# Single replacements in a helical minibinder against GABARAP

Target, gamma-aminobutyric acid receptor-associated protein (GABARAP): MKWAYKDENPFERRLAEGKKIRNKYPDRIPVIVEKHPTSRLKDLDKKKYLVPSDLTVGQFYFLIRKRIQLRPEESLFFFVNNVIPQTMTTMGQLYRDHFEEDLFLYIAYNDESVYGS

Starting binder, 74 residues: MDKLDRLMFGNNVEFRKEIYKVMDDFWEKYGKLFEKKLNGEPMTEEEFKRFVSGIAKMEERIDKLVEKYEALNQ

Here is the predicted structure of the unmutated complex.
């Protein structure tokens, strides 16, 4: 996955921002959300989200659906480190397991999932 | 949708309680159908219609909750 946020923001800047967020908002998870490059879904205009730690993947699913204006028949899947997280997993749990060196959690979204593997 | 973002990510505890319950009810009811989509298992026409209807109803409930709480802030 190639992240636009990382291309637009040098590591020192991302780390400084991540430290600021974690210090100022300890109950919030800093998340970068980007479309997978191969996806036909709409890009988000906003990439950075400060989400409650107890927000689940399933709850976040509906927030992103609304933001990219998906029709009910259209599919949406999330990927963290190329794995689809379970819907009951919280952002706090994902962060503990997958936060990156800049202190952000990175979530990709796509209209396709991995099938037939 | 700025309104949903402000309500969801702001300090409105009551909105978050209501919206979480509505979203959790959806996953309790439709989570197994969603898992079929993840695994590439075929859905019957009835299963697909039921899942799509569930999404549509869920998004209506979200819209109504947003309207309710925005009216209280007006």
């Amino acid at each position: 996955m190639k992240w636009a946020y990382k291309d637009e923001n040098p590591f020192e800047r991302r780390l400084a921002e991540g430290k600021k967020i974690r210090n100022k908002y300890p109950d919030r998870i800093p998340v970068i959300v980007e479309k997978h490059p191969t996806s036909r879904l709409k890009d988000l205009d906003k990439k950075k989200y400060l989400v409650p730690s107890d927000l689940t993947v399933g709850q976040f699913y509906f927030l992103i659906r609304k933001r990219i204006q998906l029709r009910p028949e259209e599919s949406l899947f999330f990927f963290v480190n190329n794995v689809i997280p379970q819907t009951m997993t919280t952002m706090g749990q994902l962060y503990r397991d997958h936060f990156e060196e800049d202190l952000f959690l990175y979530i990709a979204y796509n209209d396709e999932s991995v099938y037939g593997s | 949708m700025d309104k949903l973002d402000r309500l969801m990510f702001g300090n409105n505890v009551e909105f978050r309680k209501e919206i979480y319950k509505v979203m959790d009810d959806f996953w309790e009811k439709y989570g197994k159908l969603f898992e079929k989509k993840l695994n590439g298992e075929p859905m019957t026409e009835e299963e697909f219609k039921r899942f799509v209807s569930g999404i549509a109803k869920m998004e209506e409930r979200i819209d109504k909750l947003v309207e309710k709480y925005e009216a209280l802030n007006q």

The site centers on a target helix running from Gly58 to Arg67, flanked by Arg28 and Tyr49 to Leu55 on one side and by Pro72, Phe77, Ile84 and Thr87 on the other. The binder covers it with three helices. Every structure and binding effect described here is predicted by a computational model, not measured.

Each design makes one replacement in the current lead, the best binder so far, and is compared with it. The starting binder is the first lead.

## Leu65→Val

Binder Leu65, in the third helix, has no lasting contact with the target. With valine, the design is a poorer predicted binder and is dropped.

Valine makes no steady contact either, and the small shifts elsewhere offer no clear explanation. Its branched β-carbon suits helices less well than leucine's shape, so the cost may arise within the binder.

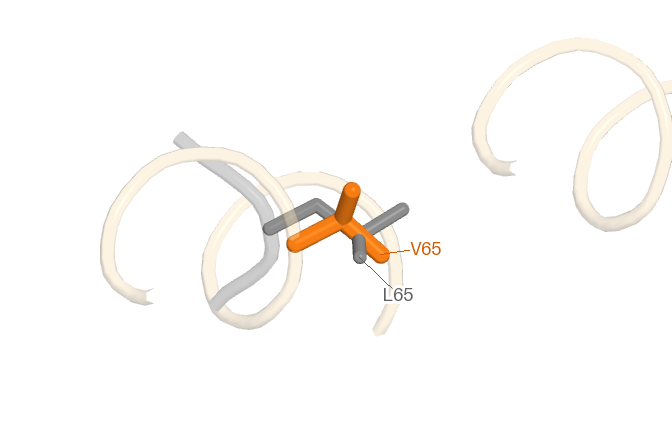
Leu65→Val, with the old side chain gray and the new one orange; target residues, blue in these close-ups, are too distant to appear here. The close-ups each come from a single predicted structure, whose polar contacts are dashed; the text goes by what most predictions agree on, which may be fewer bonds.

## Glu59→Tyr

In the third helix, binder Glu59 forms a salt bridge with target Arg65 and lies against target Lys66, with a backbone hydrogen bond there. The predicted effect of tyrosine is neutral, so the lead stands.

Tyr59 hydrogen bonds to target Arg65 and the Leu70 backbone, and rests against Arg65, Lys66 and Pro72. These gains plausibly just offset the lost charge pair.

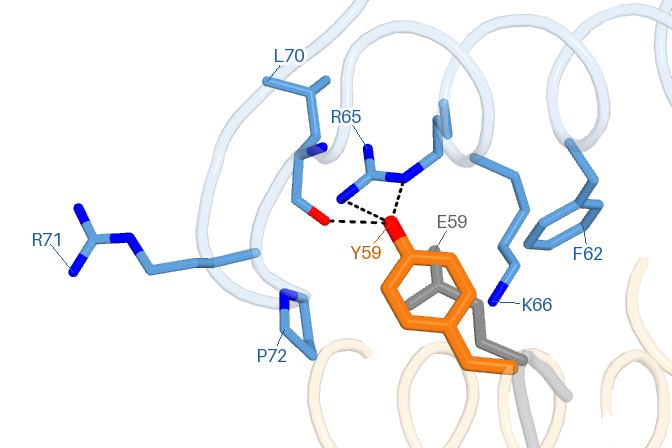
Glu59→Tyr among target Phe62, Arg65, Lys66, Leu70, Arg71 and Pro72.

## Arg16→Tyr

Binder Arg16, early in the second helix, leans on target Pro52. This design underperforms badly in silico and is discarded.

Tyr16 keeps Pro52 and adds a hydrogen bond to target Arg28. However, binder Phe9 loses its own backbone bond to Arg28 and its contacts with target Pro52 and Leu63. The rigid ring may unsettle neighbors that a flexible arginine accommodates.

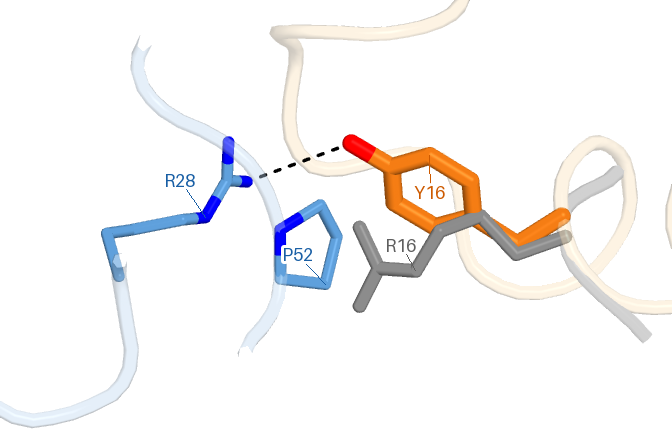
Arg16→Tyr beside target Arg28 and Pro52.

## Arg50→Glu

Binder Arg50 sits in the third helix without steady target contact. Reversing its charge leaves the modelled interaction essentially unchanged, and arginine stays.

Glutamate finds no partner either, which suggests that charge here matters little to the interface.

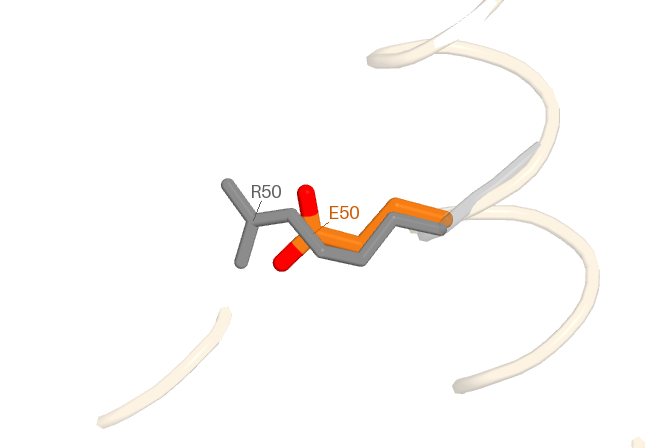
Arg50→Glu, with no target residue near enough to draw.

## Asp2→His

At the binder's N-terminal end, Asp2 only brushes target Arg67. Histidine gives about the same predicted binding and is not adopted.

His2 does settle against Arg67, but a contact made from a probably mobile chain end may be worth little.

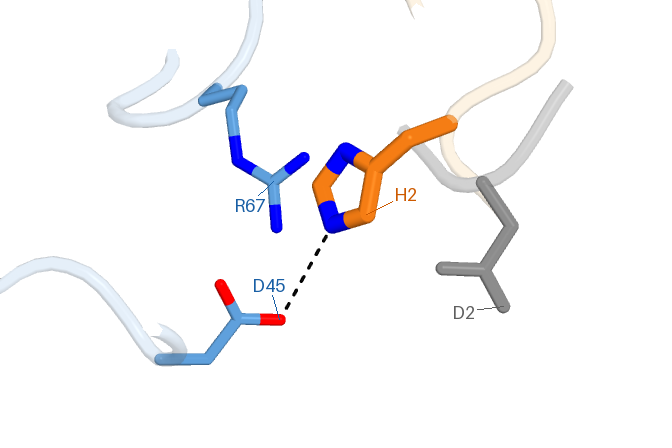
Asp2→His near target Asp45 and Arg67.

## Leu38→Ile

Binder Leu38, at the end of the second helix, nestles against target Phe77 and Ile84. Isoleucine is computed to be strongly unfavorable, and leucine is retained.

Ile38 meets target Tyr61 and Thr87 instead. Further back along the helix, binder Asp24 and Trp27 lose their hydrogen bonds to target Gln59 and the Gly58 backbone. Although the two side chains are isomers, branching closer to the backbone seems to alter how the whole helix sits.

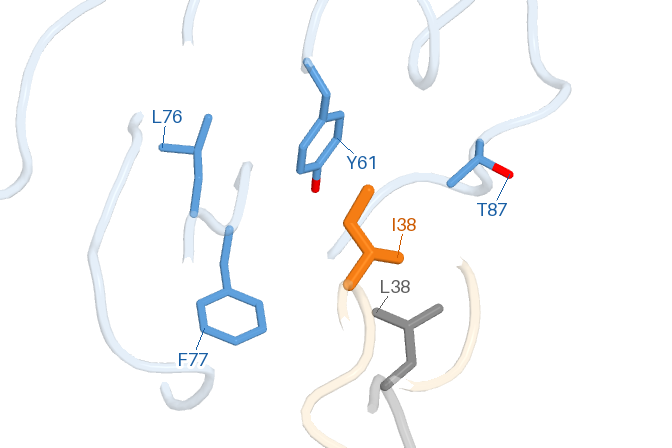
Leu38→Ile, with the old binder overlaid on the new pose, near target Tyr61, Leu76, Phe77 and Thr87.

## Phe26→Pro

Midway along the second helix, binder Phe26 touches target Phe62. The proline design performs on a par with the lead in silico and is not carried forward.

Pro26 still reaches Phe62, while binder Ile55 and Ile62 lose touch with it. Proline usually disrupts helices, and the contacts do not explain this tolerance, so it is weak evidence that the fold would be unharmed.

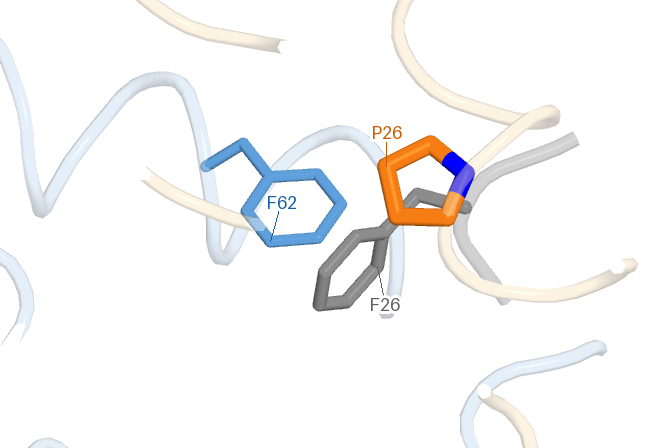
Phe26→Pro next to target Phe62.

## Leu38→Val

This design shortens binder Leu38, the partner of target Phe77 and Ile84. The modelled interaction gets much weaker, and the lead is unchanged.

Val38 touches only target Tyr61, and binder Trp27 loses several contacts. Both β-branched replacements abandon Phe77 and Ile84, suggesting that this patch needs leucine's reach and shape as well as its hydrophobicity.

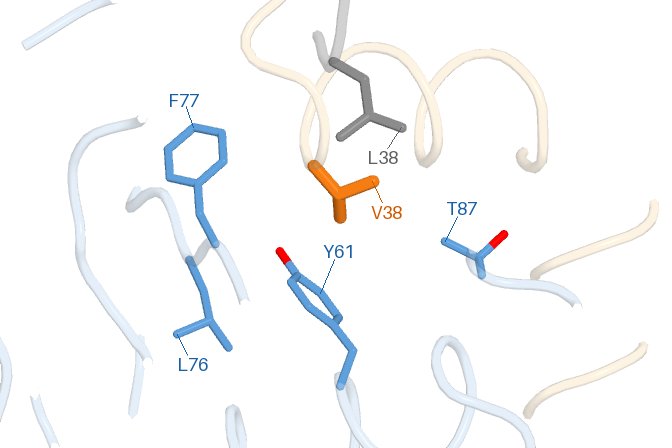
Leu38→Val, with the old binder overlaid on the new pose, near target Tyr61, Leu76, Phe77 and Thr87.

## Asp24→His

From the second helix, binder Asp24 hydrogen bonds to target Gln59. Histidine makes a far poorer predicted binder and is rejected.

The model cannot place this binder with confidence, so its contacts cannot be read. A compact carboxylate may suit the glutamine amide in a way that a bulkier ring does not.

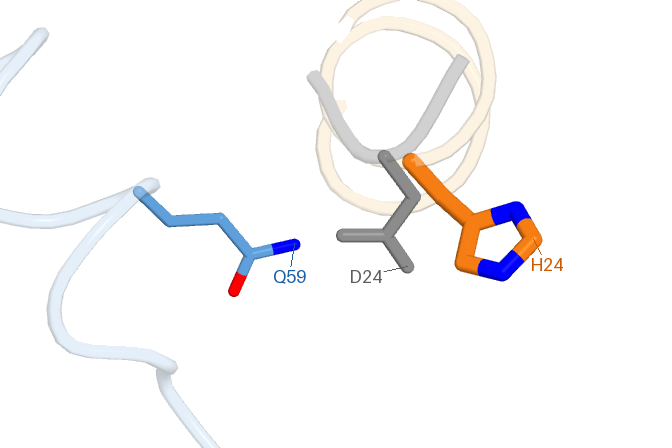
Asp24→His with target Gln59.

## Phe34→Ser

Binder Phe34, in the second helix, fits among target Tyr61, Phe77 and Thr87. The predicted effect of serine is sharply negative, so phenylalanine remains.

Ser34 holds none of those contacts. A small polar side chain probably leaves this largely aromatic patch uncovered.

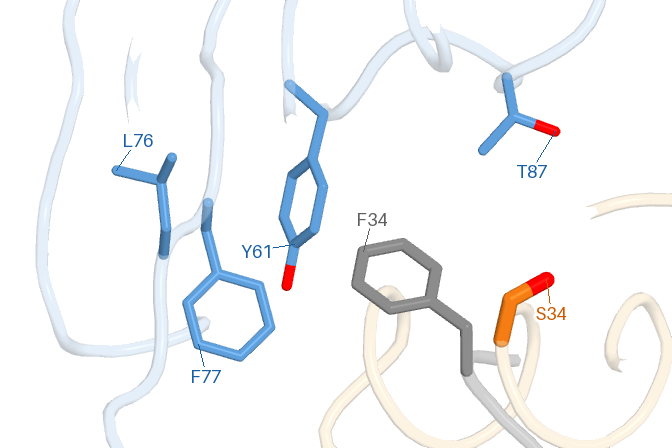
Phe34→Ser facing target Tyr61, Leu76, Phe77 and Thr87.

## Lys3→Val

Binder Lys3, in the first helix, makes no consistent target contact. The valine design outperforms the starting binder in silico and becomes the current lead.

Val3 lies against target Leu63, as binder Leu7 now does, and binder Leu4 reaches target Tyr49 and Phe60. Some contacts go, including those of binder Met8 with Leu63 and binder Phe9's backbone with Arg28. A small nonpolar group apparently lets the first helix settle better onto this hydrophobic surface.

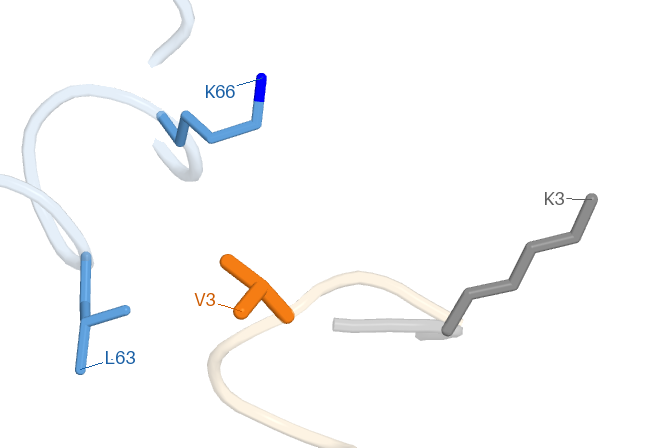
Lys3→Val, with the old binder overlaid on the new pose, near target Leu63 and Lys66.

## Arg16→Tyr

In the current lead, binder Arg16 still touches target Pro52 and also lies near the like charge of target Arg28. Tyrosine is computed to be unfavorable and is set aside.

Tyr16 hydrogen bonds to Arg28 but lacks the Pro52 contact, and binder Tyr20 and Trp27 lose some of their own contacts. In both backgrounds, disturbance to other binder residues seems to outweigh the new bond and any relief of repulsion.

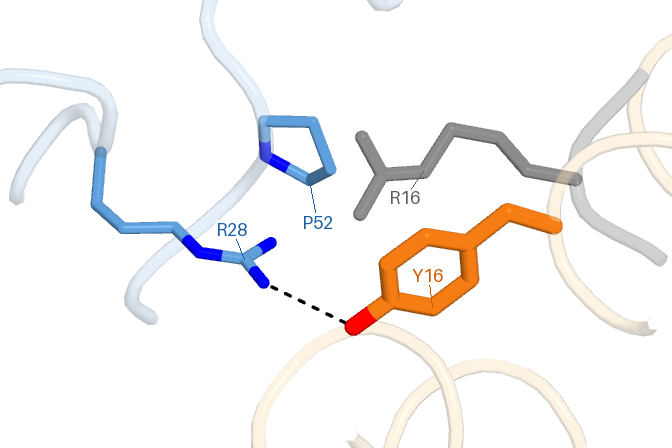
Arg16→Tyr in the Val3 binder, beside target Arg28 and Pro52.

## Val3→Tyr

Binder Val3 rests on target Leu63. With tyrosine, the modelled interaction gets weaker, so valine is kept.

Tyr3 merely grazes target Lys66, and binder Leu7 also loses Leu63. Neither lysine nor tyrosine makes valine's contact, which points to a preference for a compact nonpolar side chain.

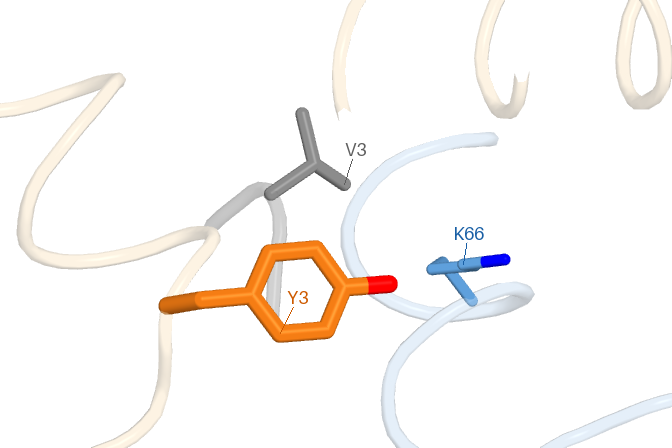
Val3→Tyr, with the old binder overlaid on the new pose, near target Lys66.

## Glu59→Tyr

In the current lead, binder Glu59 has no salt bridge and only skims target Arg65, Lys66, Leu70 and Pro72. Tyrosine yields a better predicted binder, and this design, carrying Lys3→Val/Glu59→Tyr, takes over as lead.

Tyr59 lies against target Phe62 and Lys66 and hydrogen bonds to the Phe62 backbone. Binder Phe34 gains Phe62 and binder Glu35 bonds to target Thr87, although binder Leu4 and Leu7 lose Leu63. The same replacement was neutral earlier, probably because it then cost a salt bridge. A replacement's value can depend on its background.

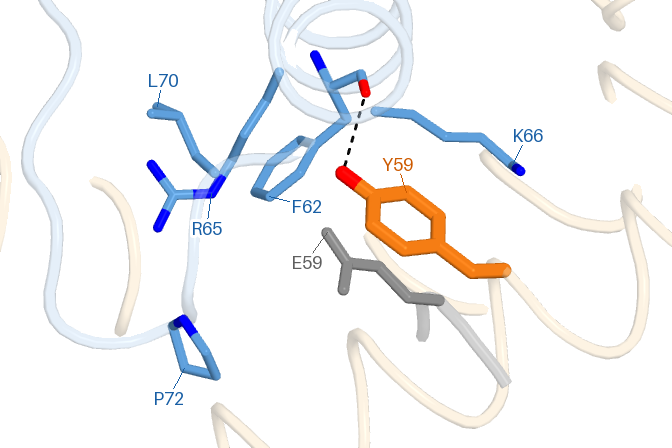
Glu59→Tyr in the Val3 binder, among target Phe62, Arg65, Lys66, Leu70 and Pro72.

## Trp27→Met

Binder Trp27, in the second helix, covers target Gly58, Phe62 and Thr87. Methionine makes no appreciable difference to predicted binding, and the lead keeps tryptophan.

Met27 makes only glancing contact with Phe62, and binder Tyr59 loses its packing there. Binder Leu38 gains target Tyr61, which may compensate in part, but the contacts do not fully explain why so large a ring is dispensable.

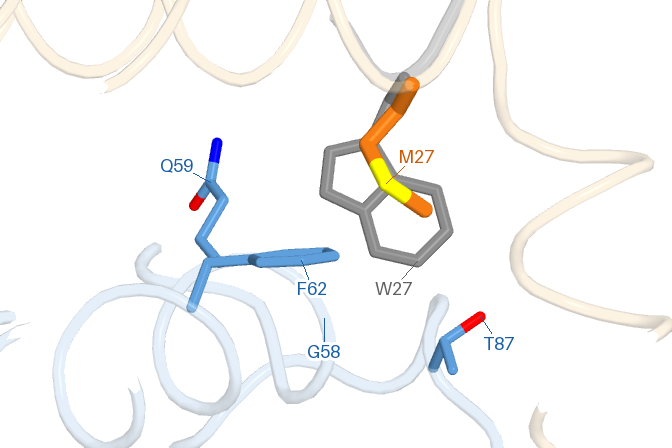
Trp27→Met near target Gly58, Gln59, Phe62 and Thr87.

## Met8→Phe

In the first helix, binder Met8 now lies along target Tyr49 and Leu50. The predicted effect of phenylalanine is strongly negative, and it is not kept.

The pose shifts, with Phe8 on target Leu55 and Leu63. Binder Val3 loses Leu63, Leu4 loses Tyr49, and Asp2 loses a salt bridge to target Arg67. The stiff ring likely cannot fit where methionine does and displaces the first helix.

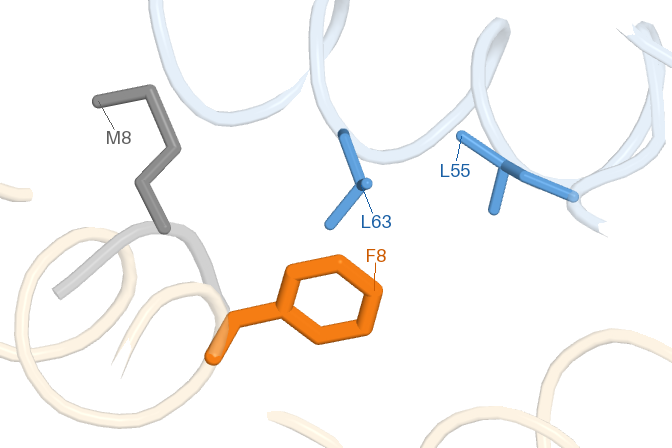
Met8→Phe, with the old binder overlaid on the new pose, near target Leu55 and Leu63.

## Val52→Ala

Binder Val52, in the third helix, touches target Pro72. Alanine is computed to be roughly neutral, leaving the lead as it is.

Ala52 keeps that contact, although binder Tyr59 no longer packs against target Phe62. One methyl group appears to suffice at this edge of the site.

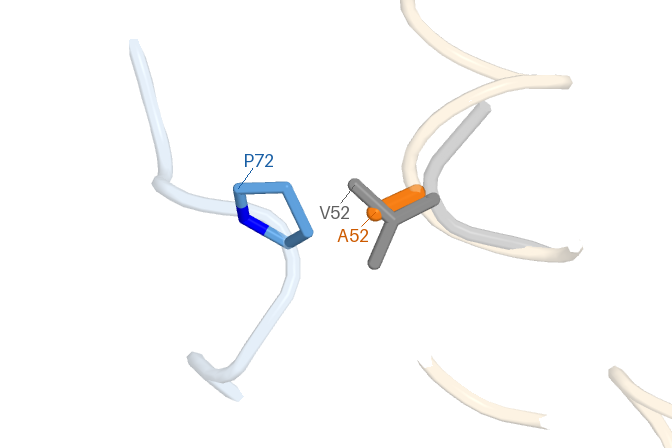
Val52→Ala against target Pro72.

## Asn11→Asp

Binder Asn11, in the loop after the first helix, lightly touches target Arg28. The aspartate design underperforms in silico and is dropped.

Despite its opposite charge, Asp11 forms no steady contact with Arg28. The contacts do not account for the loss, though they show that a nearby charge does not guarantee a salt bridge.

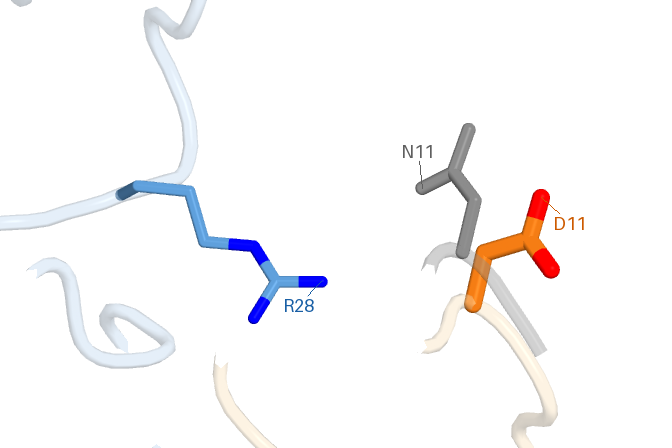
Asn11→Asp near target Arg28.

## The resulting binder and what the target favors

The best design overall carries Lys3→Val/Glu59→Tyr. It is a better predicted binder than the start, with a confidently modelled interface.

Final binder: MDVLDRLMFGNNVEFRKEIYKVMDDFWEKYGKLFEKKLNGEPMTEEEFKRFVSGIAKMYERIDKLVEKYEALNQ

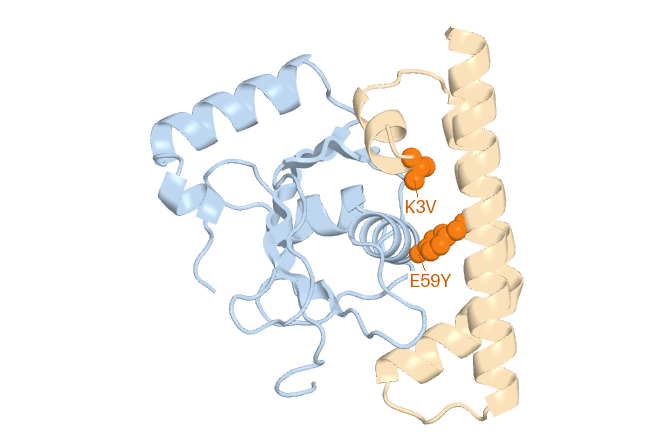
The final complex, with the target pale blue, the binder pale orange and the side chains that differ from the start as orange spheres.

The predictions favor well-fitted nonpolar side chains on both sides of the target's central helix. On one side, they favor compact valine at binder position 3 against target Leu63, and flexible methionine at 8 along target Tyr49 and Leu50. On the other, they favor phenylalanine at 34 by target Tyr61, Phe62 and Thr87, and leucine at 38 reaching target Phe77 and Ile84. With Val3 present, tyrosine at binder position 59 is preferred against target Phe62 and Lys66.

Among polar residues, the predictions favor keeping binder Asp24 paired with target Gln59, Arg16 beside target Pro52, and Asn11 in the loop. Binder Asp2 and Asp5 form salt bridges with target Arg67, and binder Asp63 with target Lys66, though these designs do not establish what those pairs contribute. Binder positions 2, 26, 27, 50 and 52 each tolerate the one replacement tried.

The predictions disfavor aromatic rings at binder positions 3, 8 and 16, histidine at 24, serine at 34, aspartate at 11, and β-branched residues at 38 or even at the non-contacting position 65. Against this target, they reward a side chain's fit with its neighbors more than its bulk or one extra hydrogen bond.